User: The target is a bacterial STAS/SEC14 domain-containing protein.

Target sequence: MLTTITNLPDNIVGVSATGKVTAQDYERVLIPLIEEKLKRHKKLSCLYQLGPDFEGFEPAALWNDASIGMRHPFSWTRIACVTDVDWIFNTTKAFGFLSAGHMRVFRNAELEAATKWIIEAD

Starting nanobody, numbered sequentially along the chain: QLQLVESGGGLVQAGGSLRLSCTASGFQGIMGWFRQGPGKEREFVASIVSIAGVTYYADSVKGRFTISRDNAKNTLYLQMNSLKSEDTAVYYCATFKYFPPNIRKISNYDYWGKGTRVTVSS

This is the structural model for those sequences.
Amino acid sequence: MLTTITNLPDNIVGVSATGKVTAQDYERVLIPLIEEKLKRHKKLSCLYQLGPDFEGFEPAALWNDASIGMRHPFSWTRIACVTDVDWIFNTTKAFGFLSAGHMRVFRNAELEAATKWIIEAD
Amino acid sequence: QLQLVESGGGLVQAGGSLRLSCTASGFQGIMGWFRQGPGKEREFVASIVSIAGVTYYADSVKGRFTISRDNAKNTLYLQMNSLKSEDTAVYYCATFKYFPPNIRKISNYDYWGKGTRVTVSS
Repeated sequence: MLTTITNLPDNIVGVSATGKVTAQDYERVLIPLIEEKLKRHKKLSCLYQLGPDFEGFEPAALWNDASIGMRHPFSWTRIACVTDVDWIFNTTKAFGFLSAGHMRVFRNAELEAATKWIIEAD
Repeated sequence: QLQLVESGGGLVQAGGSLRLSCTASGFQGIMGWFRQGPGKEREFVASIVSIAGVTYYADSVKGRFTISRDNAKNTLYLQMNSLKSEDTAVYYCATFKYFPPNIRKISNYDYWGKGTRVTVSS
């Protein structure tokens, strides 16, 4: 399940994952949120939190995640992934090197630092 | 539904090399190798997150085994070098219904191949 993180600047897409994340979570929550904010902003930043209650991804959800990148390849200022899940952390860290630091990964203990980094991009 | 088929097992002398293959009947973004030696419990050997090439190894095989994937062929490989008698086991490929937080934990794997036998003679 994906829920919106409140009390963020309007140019920041903030979502928190709990339980199993499905393709429907992307179709119903994340994609509409991004597309609505892109009507008001040329570029967005993203805070994606995988909290302690995160249980996994449906494989189709990862396809929907990739499709966002293909549709909006230049729409991102900064992307922060917050997770204690090692395979997600290391995957995101690898992509972070390819992005020249536009994508970073943080542990849940570093949530405040991740939020600060995302906000200061403006 | 999802089918996994291992191949490439056989008899090899200590210090030798062997390459195992596993074919999947569909795209699997995260896959792993496990093994079960005589009188032992099934144990984690290696796993790969295909999209980023991020790999994980059991300490007992680090530096000797290399996991890889050919996404075009939907084929997982395990290159085993410098084989030892303790590497004698039935080797299984496996994957998930949902991609979980811990991809090294055997109880999280939902789909298993039938296994391929590797015997290392001294």

Expert: Every structure and outcome here comes from comparing computed predictions, and none is measured.

User: Does phenylalanine in place of the nanobody's Ile103 impair binding?

Expert: Yes, predicted binding is impaired. Ile103 rests against the target's Trp87, and with phenylalanine the nanobody has no reliable placement. Both side chains are hydrophobic, so the larger, flat ring may simply be the wrong shape.

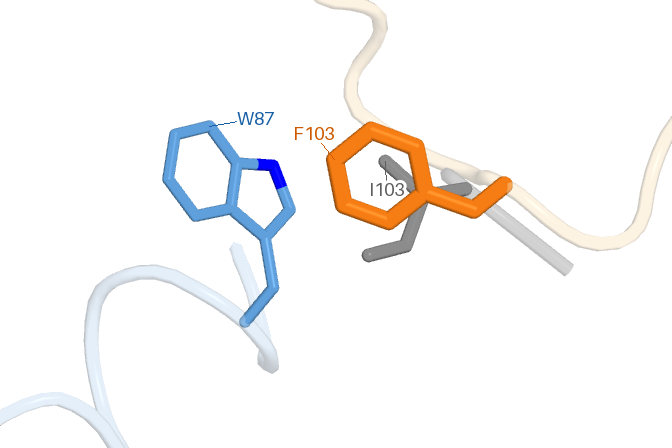
Phenylalanine in place of Ile103 beside target Trp87, with the old side chain gray, the new one orange and target residues blue. Here and below, any dashes link polar atoms that lie close in one sampled model; the text goes by what most predictions agree on, which may be fewer bonds.

User: Would leucine in place of Phe99 likely compromise the binder's hold?

Expert: Yes, the hold is expected to weaken. Phe99 makes a backbone-to-backbone hydrogen bond with the target's Phe57 and lies against Pro59, Leu62 and Trp87. The leucine variant yields no convincing complex, perhaps because leucine cannot span those three residues as a ring does.

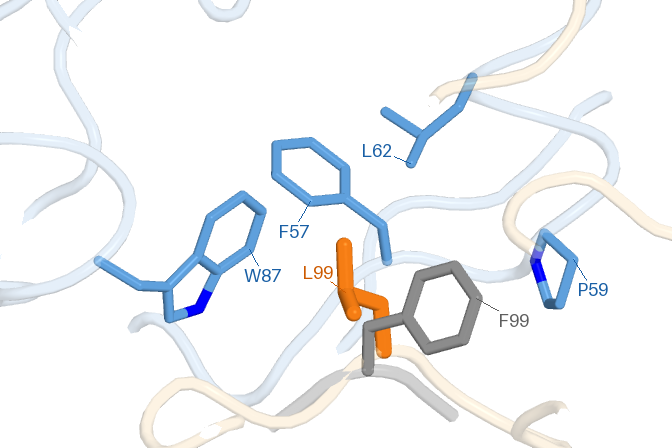
Leucine in place of Phe99, with target Phe57, Pro59, Leu62 and Trp87.

User: If I leave alanine in place of Pro101 off the panel, do I miss a better binder?

Expert: No, predicted binding declines. Pro101 fits against the target's Phe54, Glu55 and Val85, while the alanine variant's position is uncertain. Alanine offers less surface and frees the backbone, and either could matter.

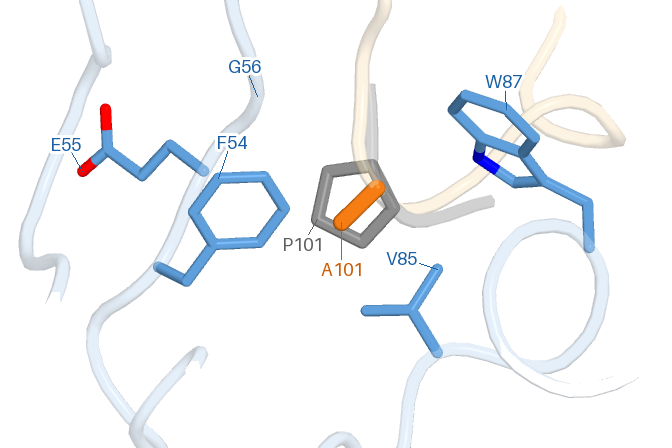
Alanine in place of Pro101, with target Phe54, Glu55 and Val85.

User: Consider asparagine in place of Tyr98. Does it raise, lower or preserve binding?

Expert: It lowers predicted binding. Tyr98 lies along the target's loop residues Lys20, Phe57 and Glu58. With asparagine no dependable arrangement emerges, and a short amide is probably a poor substitute for the ring's broad face.

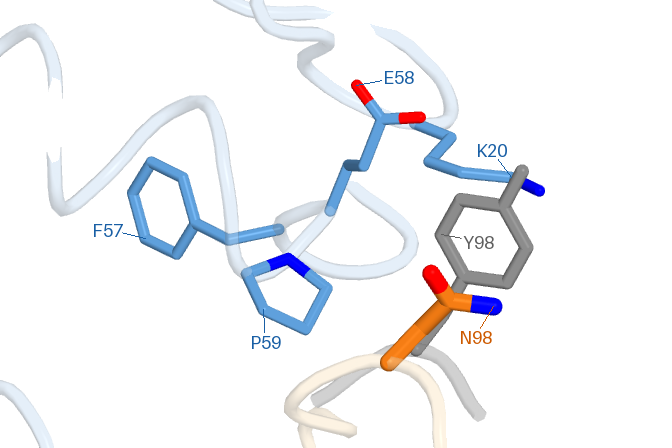
Asparagine in place of Tyr98, with target Lys20, Phe57 and Glu58.

User: Does tyrosine in place of Phe99 make this a better binder?

Expert: Yes, it is predicted to, and this variant becomes the parent sequence. Tyr99 keeps the backbone bond to the target's Phe57 and the packing against Pro59, Leu62 and Trp87. Elsewhere, the binder's Tyr56 loses its hydrogen bond to the backbone of target Trp87. These contacts do not explain the gain.

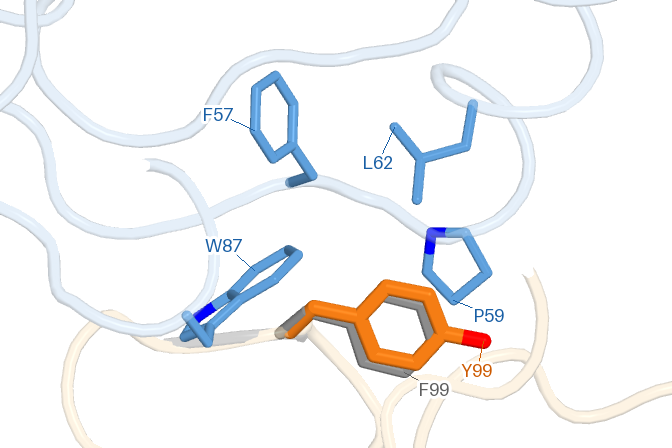
Tyrosine in place of Phe99, with target Phe57, Pro59, Leu62 and Trp87.

User: Does asparagine in place of Val49 impair binding of this new parent sequence?

Expert: Yes, modelled binding is severely impaired. Val49 sits against the target's Trp87, and the mutant cannot be placed with confidence. A likely reason is that a polar amide pressed against the indole gives up water without gaining good hydrogen-bond partners.

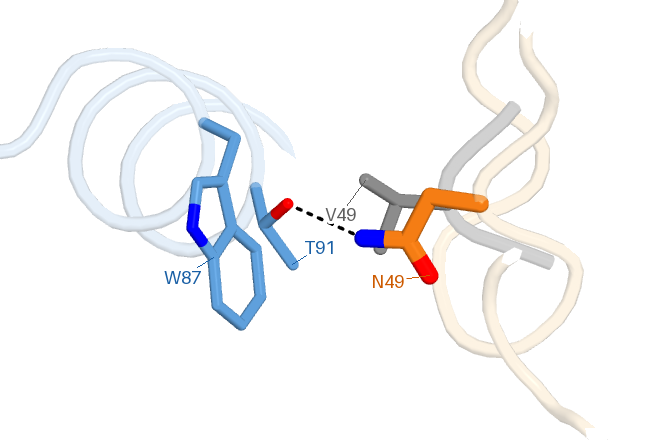
Asparagine in place of Val49, with target Trp87 and Thr91.

User: Would aspartate in place of Tyr99 likely compromise the hold?

Expert: Yes, the predicted hold is far weaker, with no trustworthy binding geometry. The mutation removes the ring that covers the target's Pro59, Leu62 and Trp87, and a small charged group probably suits that nonpolar patch badly.

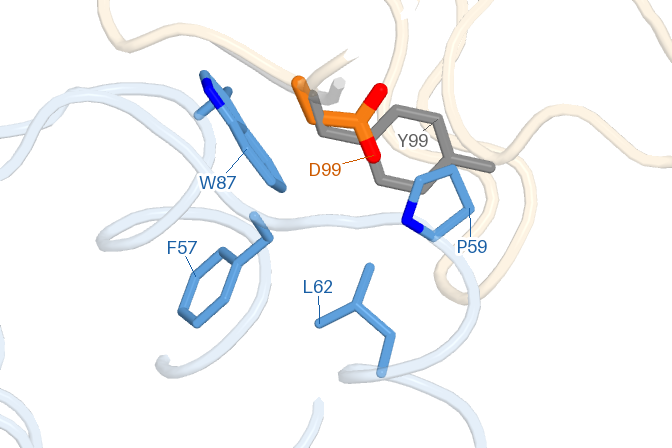
Aspartate in place of Tyr99, with target Phe57, Pro59, Leu62 and Trp87.

User: Would skipping glutamine in place of Ala52 mean missing a better binder?

Expert: No, computed binding declines. In the parent sequence Ala52 contacts the target's Thr91, whereas glutamine meets Ala94, about a helical turn further on. The exchange suggests that a small side chain sits more comfortably against this helix than a long, flexible one.

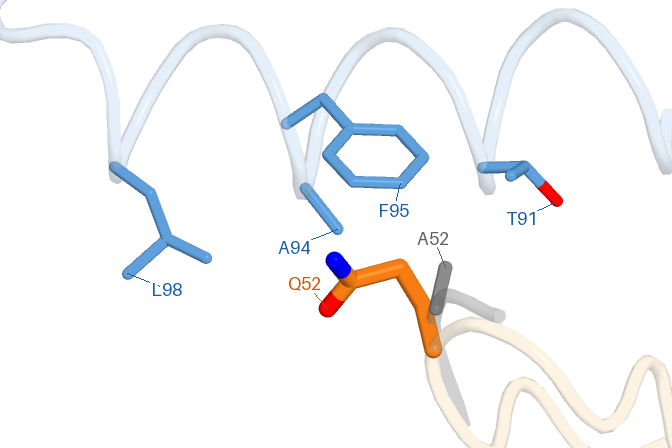
Glutamine in place of Ala52, with target Thr91, Ala94, Phe95 and Leu98.

User: Consider arginine in place of Tyr98. Does binding rise, fall or stay the same?

Expert: It falls sharply in the prediction. Tyrosine's contacts with the target's Lys20, Phe57 and Glu58 give way to an ill-defined complex. Arginine could in principle pair with Glu58, but that possibility apparently does not make up for the missing ring.

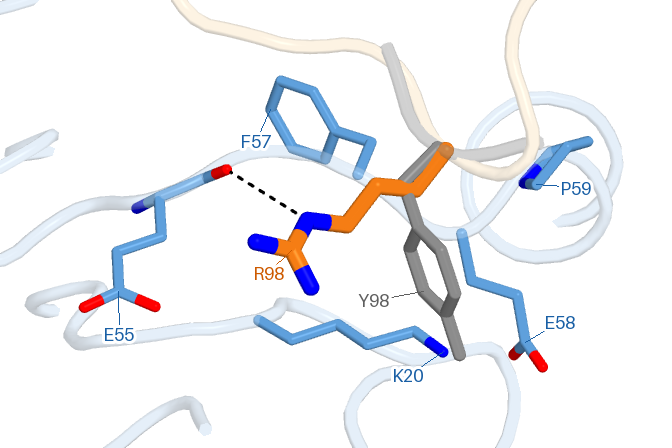
Arginine in place of Tyr98, with target Lys20, Glu55, Phe57 and Glu58.

User: Does leucine in place of Tyr56 make a better binder?

Expert: No, it is predicted to make a much worse one. Tyr56 both leans on the target's Trp87 and hydrogen-bonds to Asn90. Leucine's side chain has neither a ring nor a polar group, which may be why this variant finds no clear seat on the target.

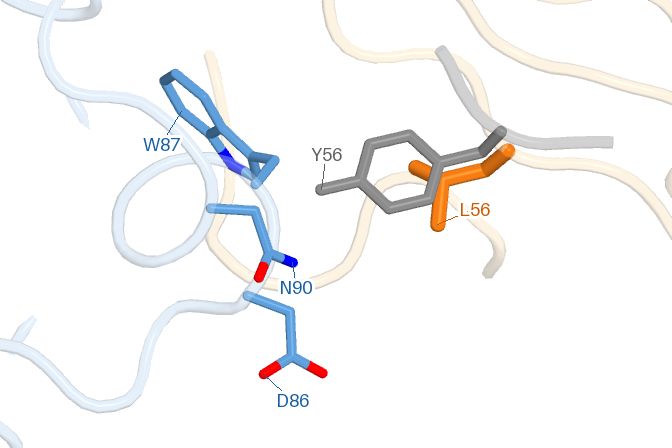
Leucine in place of Tyr56, with target Asp86, Trp87 and Asn90.

User: Does arginine in place of Tyr99 impair binding?

Expert: Yes, a large loss is predicted, and the complex is too uncertain to assign new contacts. Leucine, aspartate and arginine all fall short of an aromatic residue here, suggesting that the target's Pro59, Leu62 and Trp87 prefer a flat, uncharged ring.

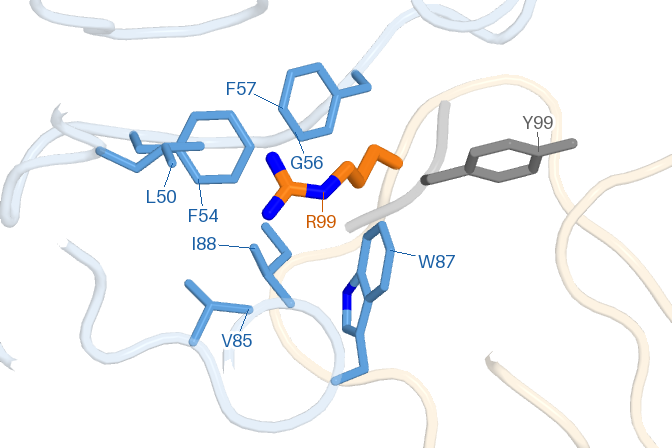
Arginine in place of Tyr99, laid onto the parent sequence's pose, with target Phe54, Phe57, Val85 and Trp87.

User: Would aspartate in place of Gly53 likely compromise the hold?

Expert: Unlikely; the hold is predicted to tighten, and the mutation joins Tyr99 in the parent sequence. Neither glycine nor aspartate makes a consistent target contact, but the binder's Tyr56 regains its hydrogen bond to the backbone of target Trp87. Replacing a flexible glycine might steady this binder loop, though that is only an inference.

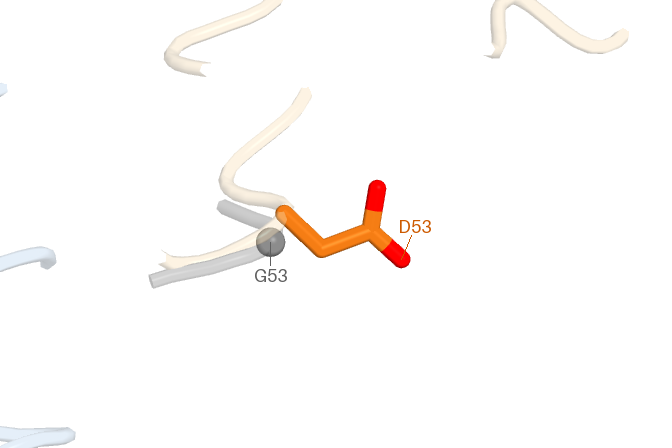
Aspartate in place of Gly53, with no target residue near enough to draw.

User: If I omit glutamate in place of Tyr98, do I miss a better binder?

Expert: No, predicted binding drops steeply. Tyrosine's fit against the target's Lys20, Phe57 and Glu58 has no credible counterpart in the mutant. Since neutral, positive and negative replacements all lose, the missing aromatic surface is a likelier common cause than any one charge.

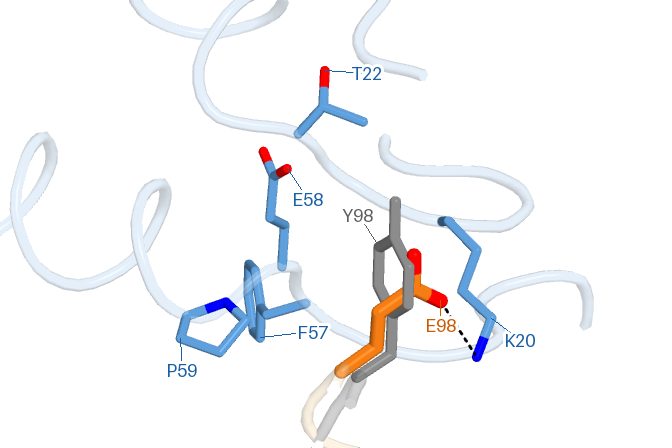
Glutamate in place of Tyr98, with target Lys20, Thr22, Phe57 and Glu58.

User: Consider phenylalanine in place of Pro101. Does this step raise, lower or preserve binding?

Expert: It greatly lowers modelled binding and leaves the nanobody's placement unresolved. Proline nestles against the target's Phe54, Glu55 and Val85. Smaller alanine and larger phenylalanine both do worse, so proline's compact shape or its restraint on the backbone probably matters.

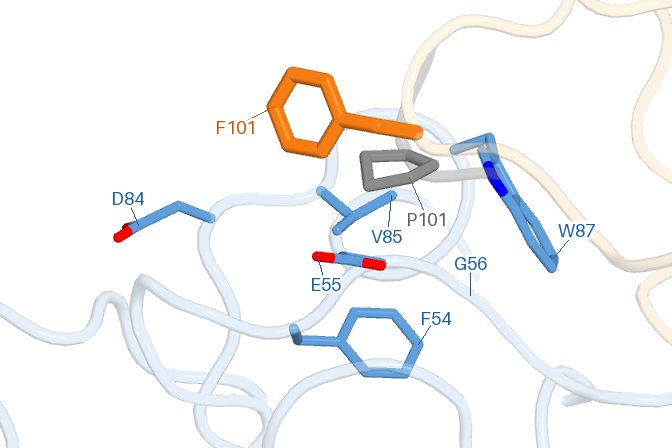
Phenylalanine in place of Pro101, with target Phe54, Glu55, Val85 and Trp87.

User: Does leucine in place of Gly29 make a better binder?

Expert: Yes, predicted binding improves, and Leu29 is carried into the parent sequence. Glycine has no lasting contact with the target, while leucine just grazes its Leu62 and Trp87. A little extra hydrophobic cover may help, as may a less flexible backbone, but such faint contact does not settle the cause.

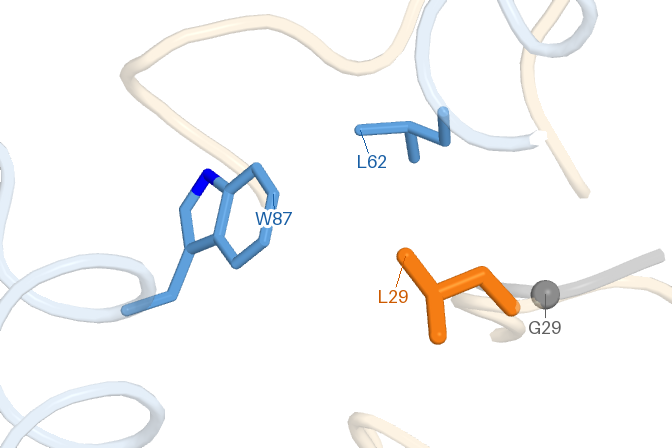
Leucine in place of Gly29, with target Leu62 and Trp87.

User: Does serine in place of the binder's Val54 impair binding?

Expert: Yes, computed binding is impaired. Valine presses against the target's Asn90 and Thr91, which serine only brushes. The binder's Tyr56 also loses its hydrogen bonds to the backbone of target Asp86 and Trp87. Valine's branched bulk may both cover the helix and help position that tyrosine.

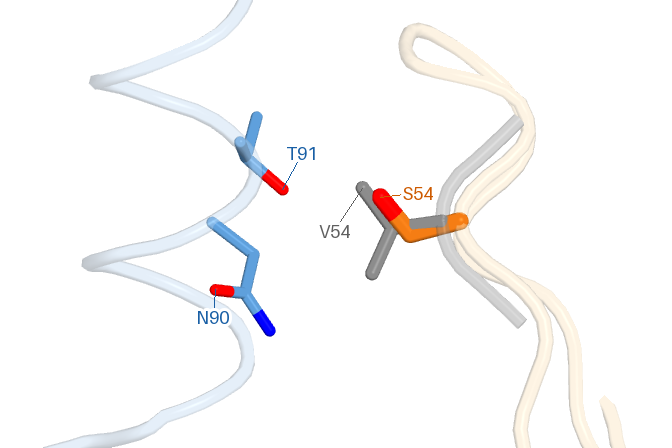
Serine in place of Val54, with target Asn90 and Thr91.

User: Which variant ranks highest overall?

Expert: The one with leucine in place of Gly29, aspartate in place of Gly53 and tyrosine in place of Phe99. It ranks far above the starting nanobody in the predictions, and its interface is modelled with moderate confidence.

Its sequence is: QLQLVESGGGLVQAGGSLRLSCTASGFQLIMGWFRQGPGKEREFVASIVSIADVTYYADSVKGRFTISRDNAKNTLYLQMNSLKSEDTAVYYCATFKYYPPNIRKISNYDYWGKGTRVTVSS

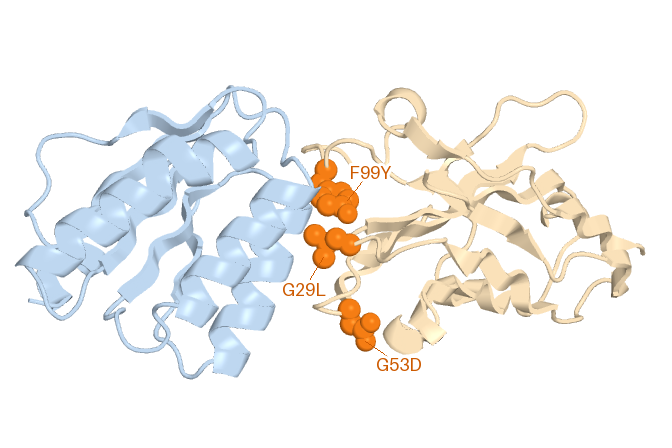
The whole final complex, with the target pale blue, the binder pale orange and the side chains that differ from the start as orange spheres.

User: What does this target want from a binder?

Expert: The predictions favor a close, largely nonpolar fit around the target's Trp87. The binder's Ile30, Val49, Tyr56, Tyr99 and Ile103 all lie against it, and the backbone of Pro100 hydrogen-bonds to it, although no step tests positions 30 or 100.

They also favor three aromatic residues on the binder. Tyrosine at 56 combines packing with hydrogen bonds to the target's helix, tyrosine at 98 covers target Lys20, Phe57 and Glu58, and tyrosine at 99, ahead of phenylalanine, spans target Pro59, Leu62 and Trp87. Around these, the preferred binder residues are small alanine at 52, branched valine at 49 and 54, proline at 101 and isoleucine at 103. Leucine at 29 and aspartate at 53 outrank glycine despite little or no direct contact.

For predicted binding, the changes to avoid are removing any of the three rings, putting polar side chains at 49 or 54, adding bulk at 52 or 103, and replacing Pro101.